The binder covers a mostly helical surface of a DUF218 domain-containing protein from Photobacterium, where glutamates lie beside a hydrophobic patch of valine, isoleucine and leucine. It is a 122-residue nanobody, and all three of its CDR loops reach this surface.

Target sequence: MADRLYQHAQTIWDYHVLNHNLKPADCIVVLGSNDVRVAERAAELFHLGLSSKVLFSGGVGELTQNMFDCSEAEAFASIAMSLGVPQDAILIESRSTNTGENILFSQQLFDQERINPQSILLVQKPFMERRAFATAQVYWANKNLQVTSPRLSFGDYPNEILSFPDIVNVMLGDLQRIDEYPALGYSVKQDIPLDVWHAYEQLVALGFNGHLLKK

Starting binder: EVQVVESGGGLVQPGGSLRLSCAASGFSFSRYNVYIGWYRQAPGNQHERVAIILSTGSAFYPDSVKGRFTISRDNAKNTGYLQMNSLKSEDTAVYYCATYVVSRNLRLYDYWGQGTQVTVSS

All structures and changes in binding described here come from computation, not experiment. Residues are numbered sequentially along each chain rather than by an antibody scheme. Each mutant is built on the current lead, the best design up to that point.

## Mutant 1: L54E+S58G+N105M+L106F

Our model estimates that L54E+S58G+N105M+L106F greatly diminishes binding. In the starting binder, Leu54 rests against the target's Glu40, Glu44 and Leu83, Asn105 against its Met67, and Leu106 against its Asn34, Thr64 and Ala75. The mutant cannot be placed reliably. A new glutamate beside the target's glutamates plausibly causes repulsion, though the other replacements may contribute.

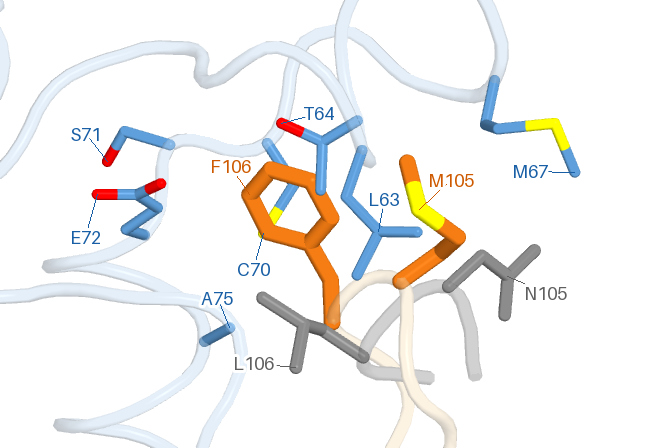
L106F and N105M are laid onto the earlier pose near target Thr64, Met67 and Ala75, with old side chains gray, new ones orange and target residues blue. Each close-up shows one of several predicted models, with close polar atoms joined by dashes; the text goes by what most predictions agree on, which may be fewer bonds.

## Mutant 2: S30D+Y35L+F60S+R107Q

The predicted effect of S30D+Y35L+F60S+R107Q on binding is strongly unfavorable. In the current lead, Tyr35 lies over target Glu40, Ile79 and Leu83 and hydrogen-bonds to Ser82, while the binder's Phe60 meets target Glu44 and His47. Losing both rings may remove too much packing, but there is no dependable model of the mutant complex to confirm this.

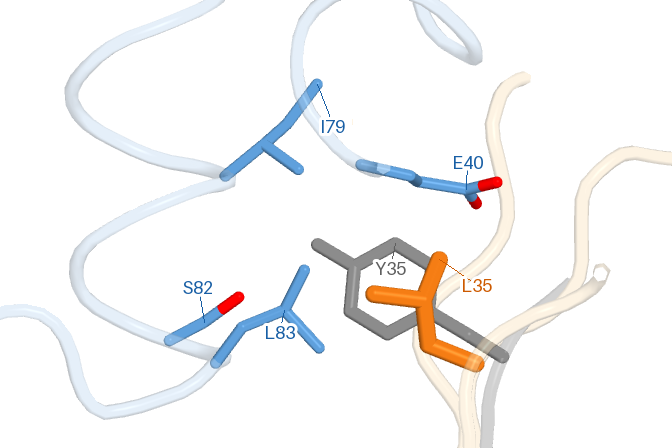
Y35L is shown with target Glu40, Ile79, Ser82 and Leu83.

## Mutant 3: N33H

N33H, when placed in the current lead, shifts predicted binding sharply for the worse. The binder's Asn33, in CDR1, touches target Val36. Histidine keeps that contact, reaches target Arg37 and hydrogen-bonds to Glu40. These added contacts do not explain the loss.

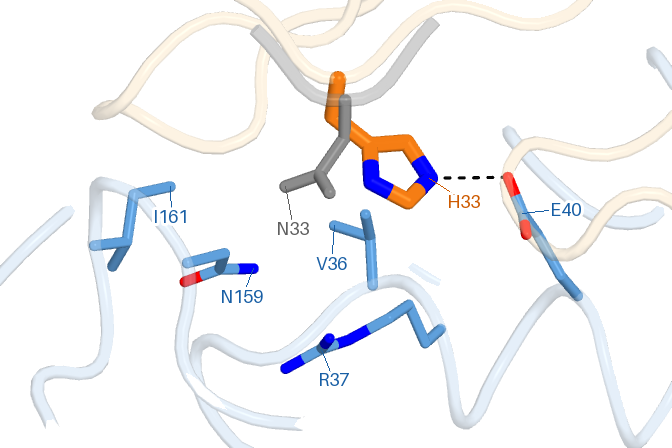
N33H is shown with target Val36, Arg37 and Glu40.

## Mutant 4: R31K+L54R+S58T+L108V

With R31K+L54R+S58T+L108V, the binder is expected to hold the target far less firmly. Of the residues replaced, only Leu54 does more than graze the target, which makes L54R the main suspect. Arginine might seem suited to the target's nearby glutamates, but its charged tip may fit poorly beside Leu83. The mutant's pose is too uncertain to tell.

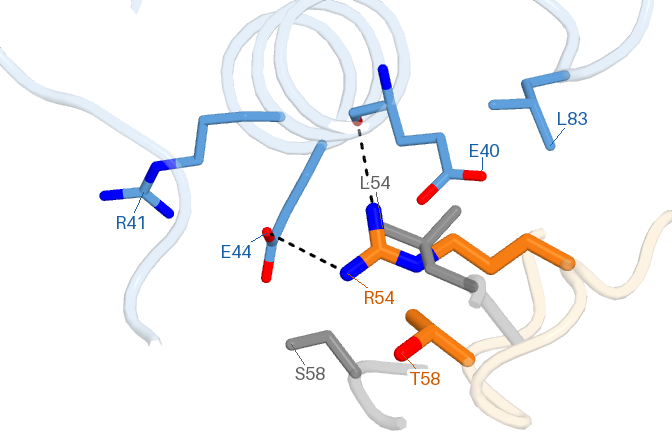
L54R and S58T appear beside target Glu40, Arg41, Glu44 and Leu83.

## Mutant 5: V102Y

With V102Y in place, the binder is predicted to underperform the current lead by a wide margin. Val102, in CDR3, sits against the target's hydrophobic Val36 and Ile79. No credible pose emerges with tyrosine, which suggests that the site cannot accommodate a large ring with a polar tip.

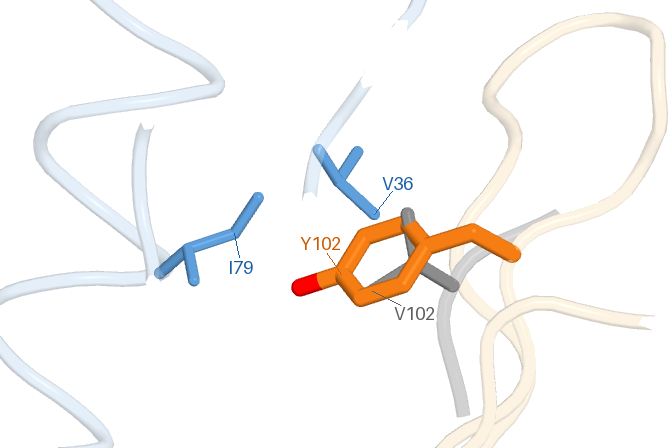
V102Y is shown with target Val36 and Ile79.

## Mutant 6: S30I+N33Y+L54R+T56S

If the binder takes on S30I+N33Y+L54R+T56S, its engagement with the target is expected to be severely impaired. The replacements put a bulky ring where Asn33 meets target Val36, introduce a charge at position 54, and trim Thr56, which touches target Arg37 and Leu152. The new contacts are unresolved, and any of these changes could be responsible.

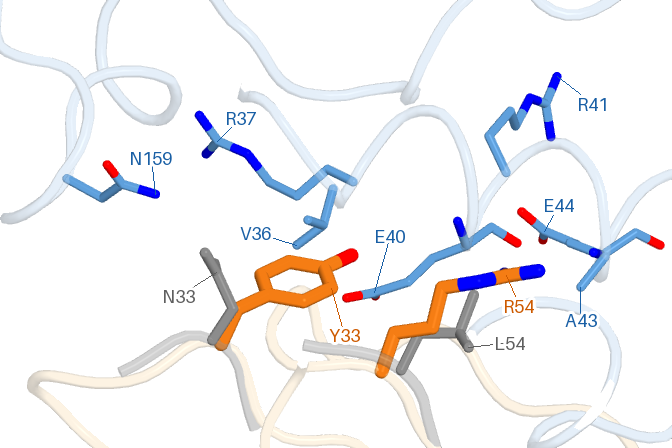
N33Y and L54R are laid onto the earlier pose near target Val36, Arg37, Glu40 and Glu44.

## Mutant 7: Y35N

Our model estimates that Y35N boosts binding. The smaller Asn35 still touches target Glu40 and Leu83 but gives up Ile79 and the hydrogen bond to Ser82. In CDR3, Arg104 loses its packing against target Ile161, and Leu106 against target Asn34. The contacts therefore offer no clear reason for the gain. This mutant becomes the current lead.

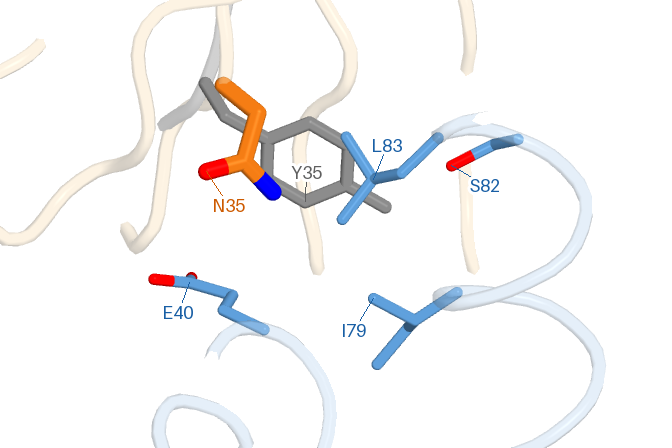
Y35N is shown with target Glu40, Ile79, Ser82 and Leu83.

## Mutant 8: N33R

For N33R, the computed effect on binding is strongly unfavorable. A long, positive side chain replaces the small Asn33 next to target Val36, and the binder no longer settles into a reliable pose. Target Glu40 is nearby, but in this background arginine apparently cannot take advantage of it.

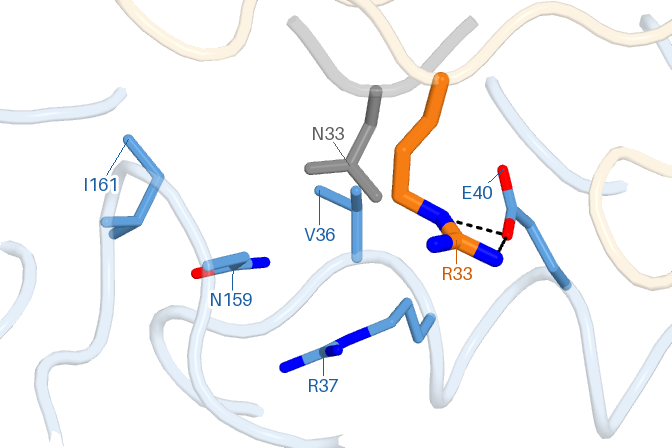
N33R appears beside target Val36, Arg37 and Glu40.

## Mutant 9: N33R+N35Y+L54M+L108V

N33R+N35Y+L54M+L108V, when placed in the current lead, shifts predicted binding favorably. Arg33 keeps the contact with target Val36 and forms a salt bridge with Glu40, to which the binder's restored Tyr35 also hydrogen-bonds. Met54 covers target Glu40 and Leu83 as leucine did, and both Tyr35 and Val108 reach target Ile79. Framework Arg49 gains target Gly84, while binder Ser55 loses a hydrogen bond and Thr56 its packing.

Since N33R alone is predicted to be harmful, its value seems to depend on its companions. Tyr35 may help hold the target's Glu40 in position for the salt bridge, although no mutant isolates this. All four replacements are carried forward.

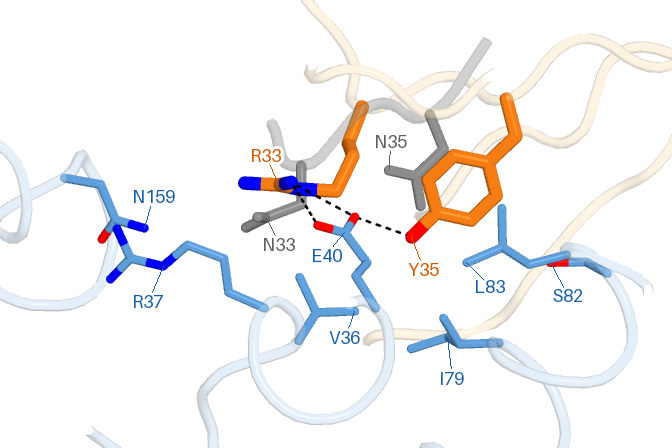
N35Y and N33R are shown with target Val36, Glu40, Ile79 and Leu83.

## Mutant 10: T56S

With T56S, the binder is predicted to hold the target about as firmly as before. Thr56 now only brushes target Glu40, and serine makes no lasting contact, so the missing methyl group probably matters little. The replacement is not kept.

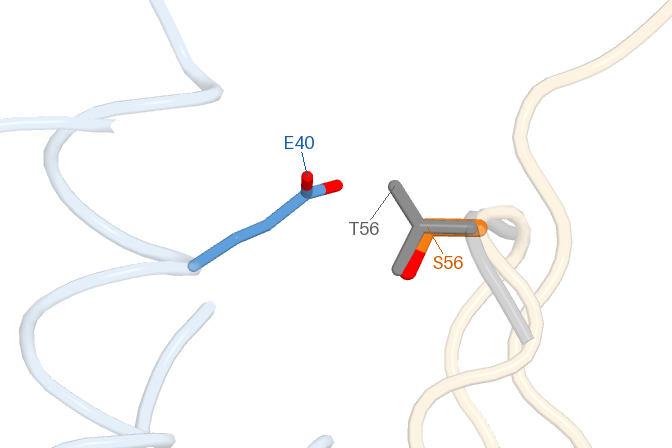
T56S is shown with target Glu40.

## Mutant 11: R31K+M54L+T56S+D110E

With R31K+M54L+T56S+D110E in place, the modelled binder falls far short of the current lead. Leu54 touches target Glu40 and Leu83 just as methionine does, and the other new residues make no stable contact. Methionine's flexible chain may fit better here, but the contacts leave the loss unexplained.

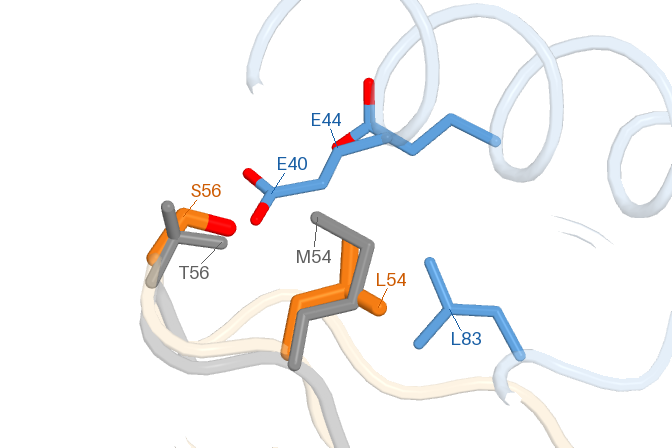
M54L and T56S appear beside target Glu40, Glu44 and Leu83.

## Mutant 12: Y32S+S58T+S103D+D110E

If the binder takes on Y32S+S58T+S103D+D110E, its engagement with the target is expected to be enhanced. Position 58 skims target Glu44 before and after, and the other three positions have no persistent partner on the target. The binder's Val102 does gain packing against target Ile79, so the benefit may come indirectly through loop shape. All four replacements enter the current lead.

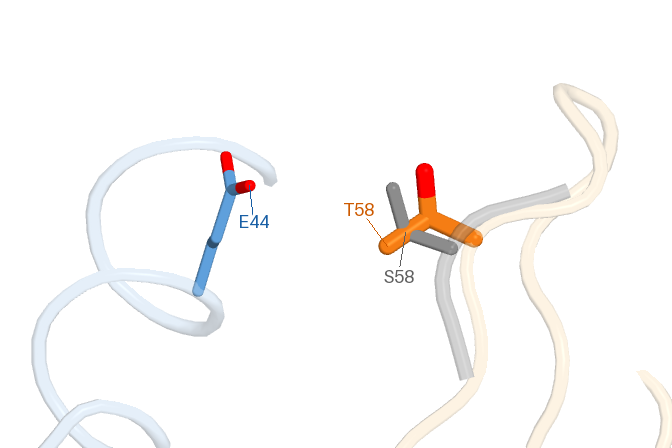
S58T is shown with target Glu44.

## Mutant 13: S32E+R33Y+M54R+T56S

Our model estimates that S32E+R33Y+M54R+T56S greatly diminishes binding. Tyrosine cannot reproduce Arg33's salt bridge to target Glu40, and arginine brings a charge to where Met54 meets target Leu83. Both are plausible causes, though the mutant yields no trustworthy pose.

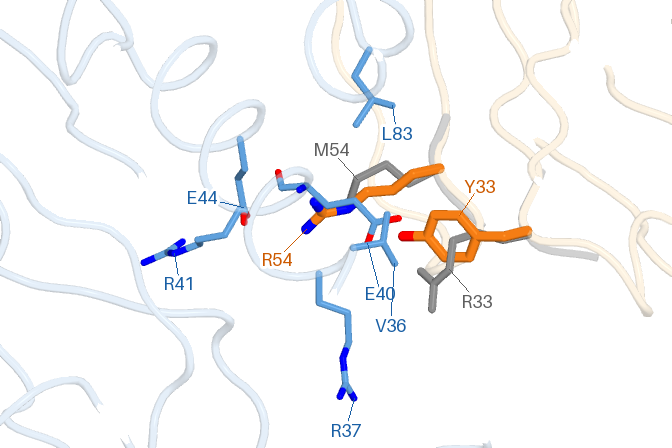
R33Y and M54R are laid onto the earlier pose near target Val36, Glu40, Glu44 and Leu83.

## Mutant 14: Y35W+M54L+Y100W+V108I

The predicted effect of Y35W+M54L+Y100W+V108I on binding is unfavorable. Trp35 keeps the hydrogen bond to target Glu40 and Trp100 stays on target Ser82, but the binder shifts. Its Arg33 leaves target Val36 and approaches the like-charged Arg37, while its Phe60 and Val102 lose target Glu44 and Ile79, respectively. The larger rings may push the interface out of register.

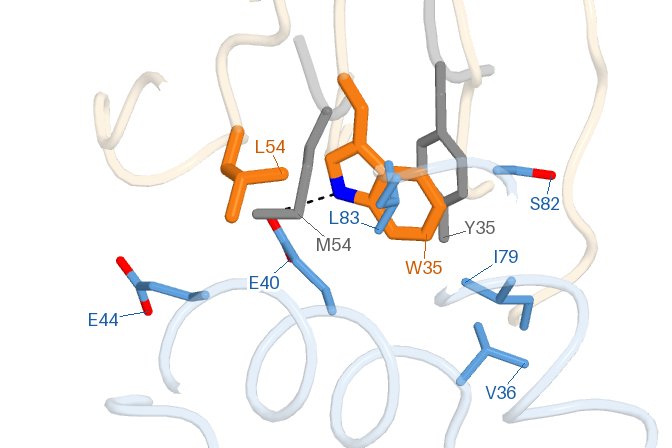
Y35W and M54L are shown with target Glu40, Glu44, Ile79 and Leu83.

## Mutant 15: S30I+S32E+T58S+D103T

S30I+S32E+T58S+D103T, when placed in the current lead, leaves predicted binding about where it was. Binder positions 30, 32 and 103 have no regular contact with the target, and position 58 still only grazes its Glu44, which may explain the tolerance. Val108 loses its packing against target Ile79 at no evident net cost. The current lead is retained.

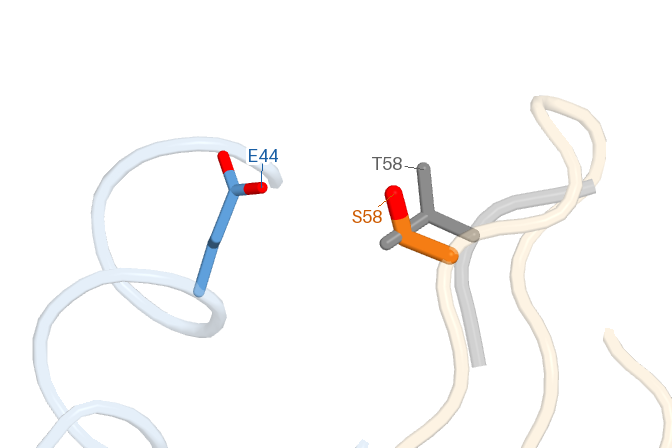
T58S is shown with target Glu44.

## Mutant 16: R33G+M54L+R104K+R107Q

With R33G+M54L+R104K+R107Q, the binder is predicted to hold the target far less firmly. Gly33 cannot form the salt bridge to target Glu40 and hardly reaches Val36, which the binder's Leu106 also loses. New hydrogen bonds from Ser32 to target Glu160 and from Ser55 to target Glu40 apparently do not compensate. Binder Arg104 and Arg107 have little contact to lose, so R33G is the likeliest cause, with M54L possibly contributing.

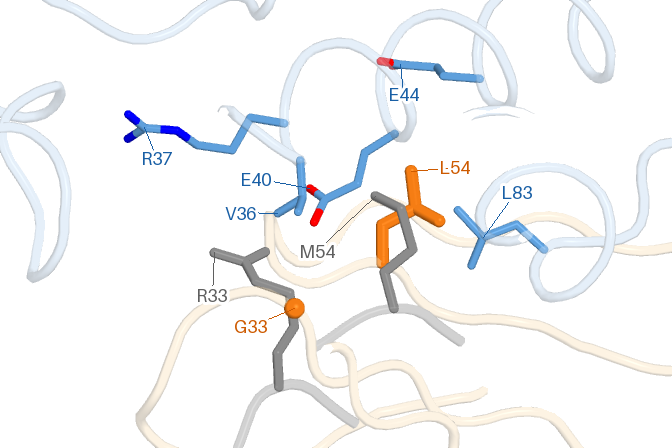
M54L and R33G appear beside target Val36, Glu40 and Leu83.

## What the target wants from a binder

The best design overall is mutant 12, which is predicted to bind far better than the starting binder and differs from it by Y32S+N33R+L54M+S58T+S103D+L108V+D110E.

Final binder: EVQVVESGGGLVQPGGSLRLSCAASGFSFSRSRVYIGWYRQAPGNQHERVAIIMSTGTAFYPDSVKGRFTISRDNAKNTGYLQMNSLKSEDTAVYYCATYVVDRNLRVYEYWGQGTQVTVSS

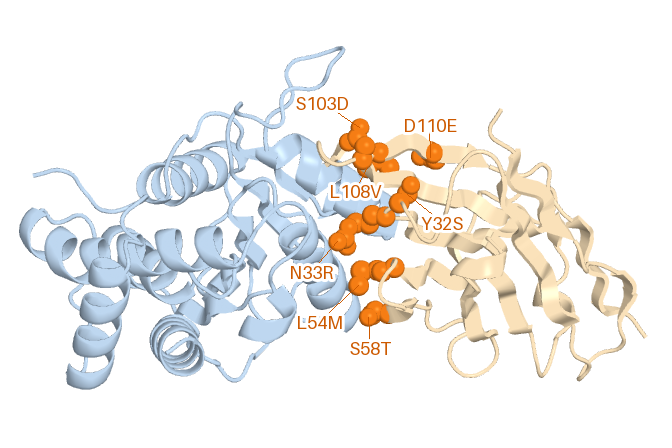
The final complex is shown with the target pale blue, the binder pale orange and the side chains that differ from the start as orange spheres.

The predictions favor a binder that gives the target's Glu40 polar partners while covering the hydrophobic Val36, Ile79 and Leu83 beside it. Binder Arg33 supplies a salt bridge, Tyr35 a hydrogen bond and a broad ring, and Met54 flexible nonpolar packing. These are best treated as a set with Val108, since asparagine beats tyrosine at position 35 in the starting background and arginine at 33 fares badly when added alone to that design.

Around this center, the favored design keeps compact valines at 102 and 108 against target Ile79, Ile52 against target Leu83, and Leu106 among target Asn34, Val36, Leu63 and Phe76. The aromatic Phe60 covers target Glu44 and His47, Tyr100 covers target Ser82, and Arg49 reaches target Gly84. Peripheral binder positions 30, 32, 56, 58 and 103 tolerate some variation.

The predictions argue against tyrosine at 102 and histidine at 33. On the weaker evidence of combined replacements, they also disfavor either charge at 54, a return to leucine there once Arg33 is present, tyrosine or glycine at 33, and tryptophans at 35 and 100 together.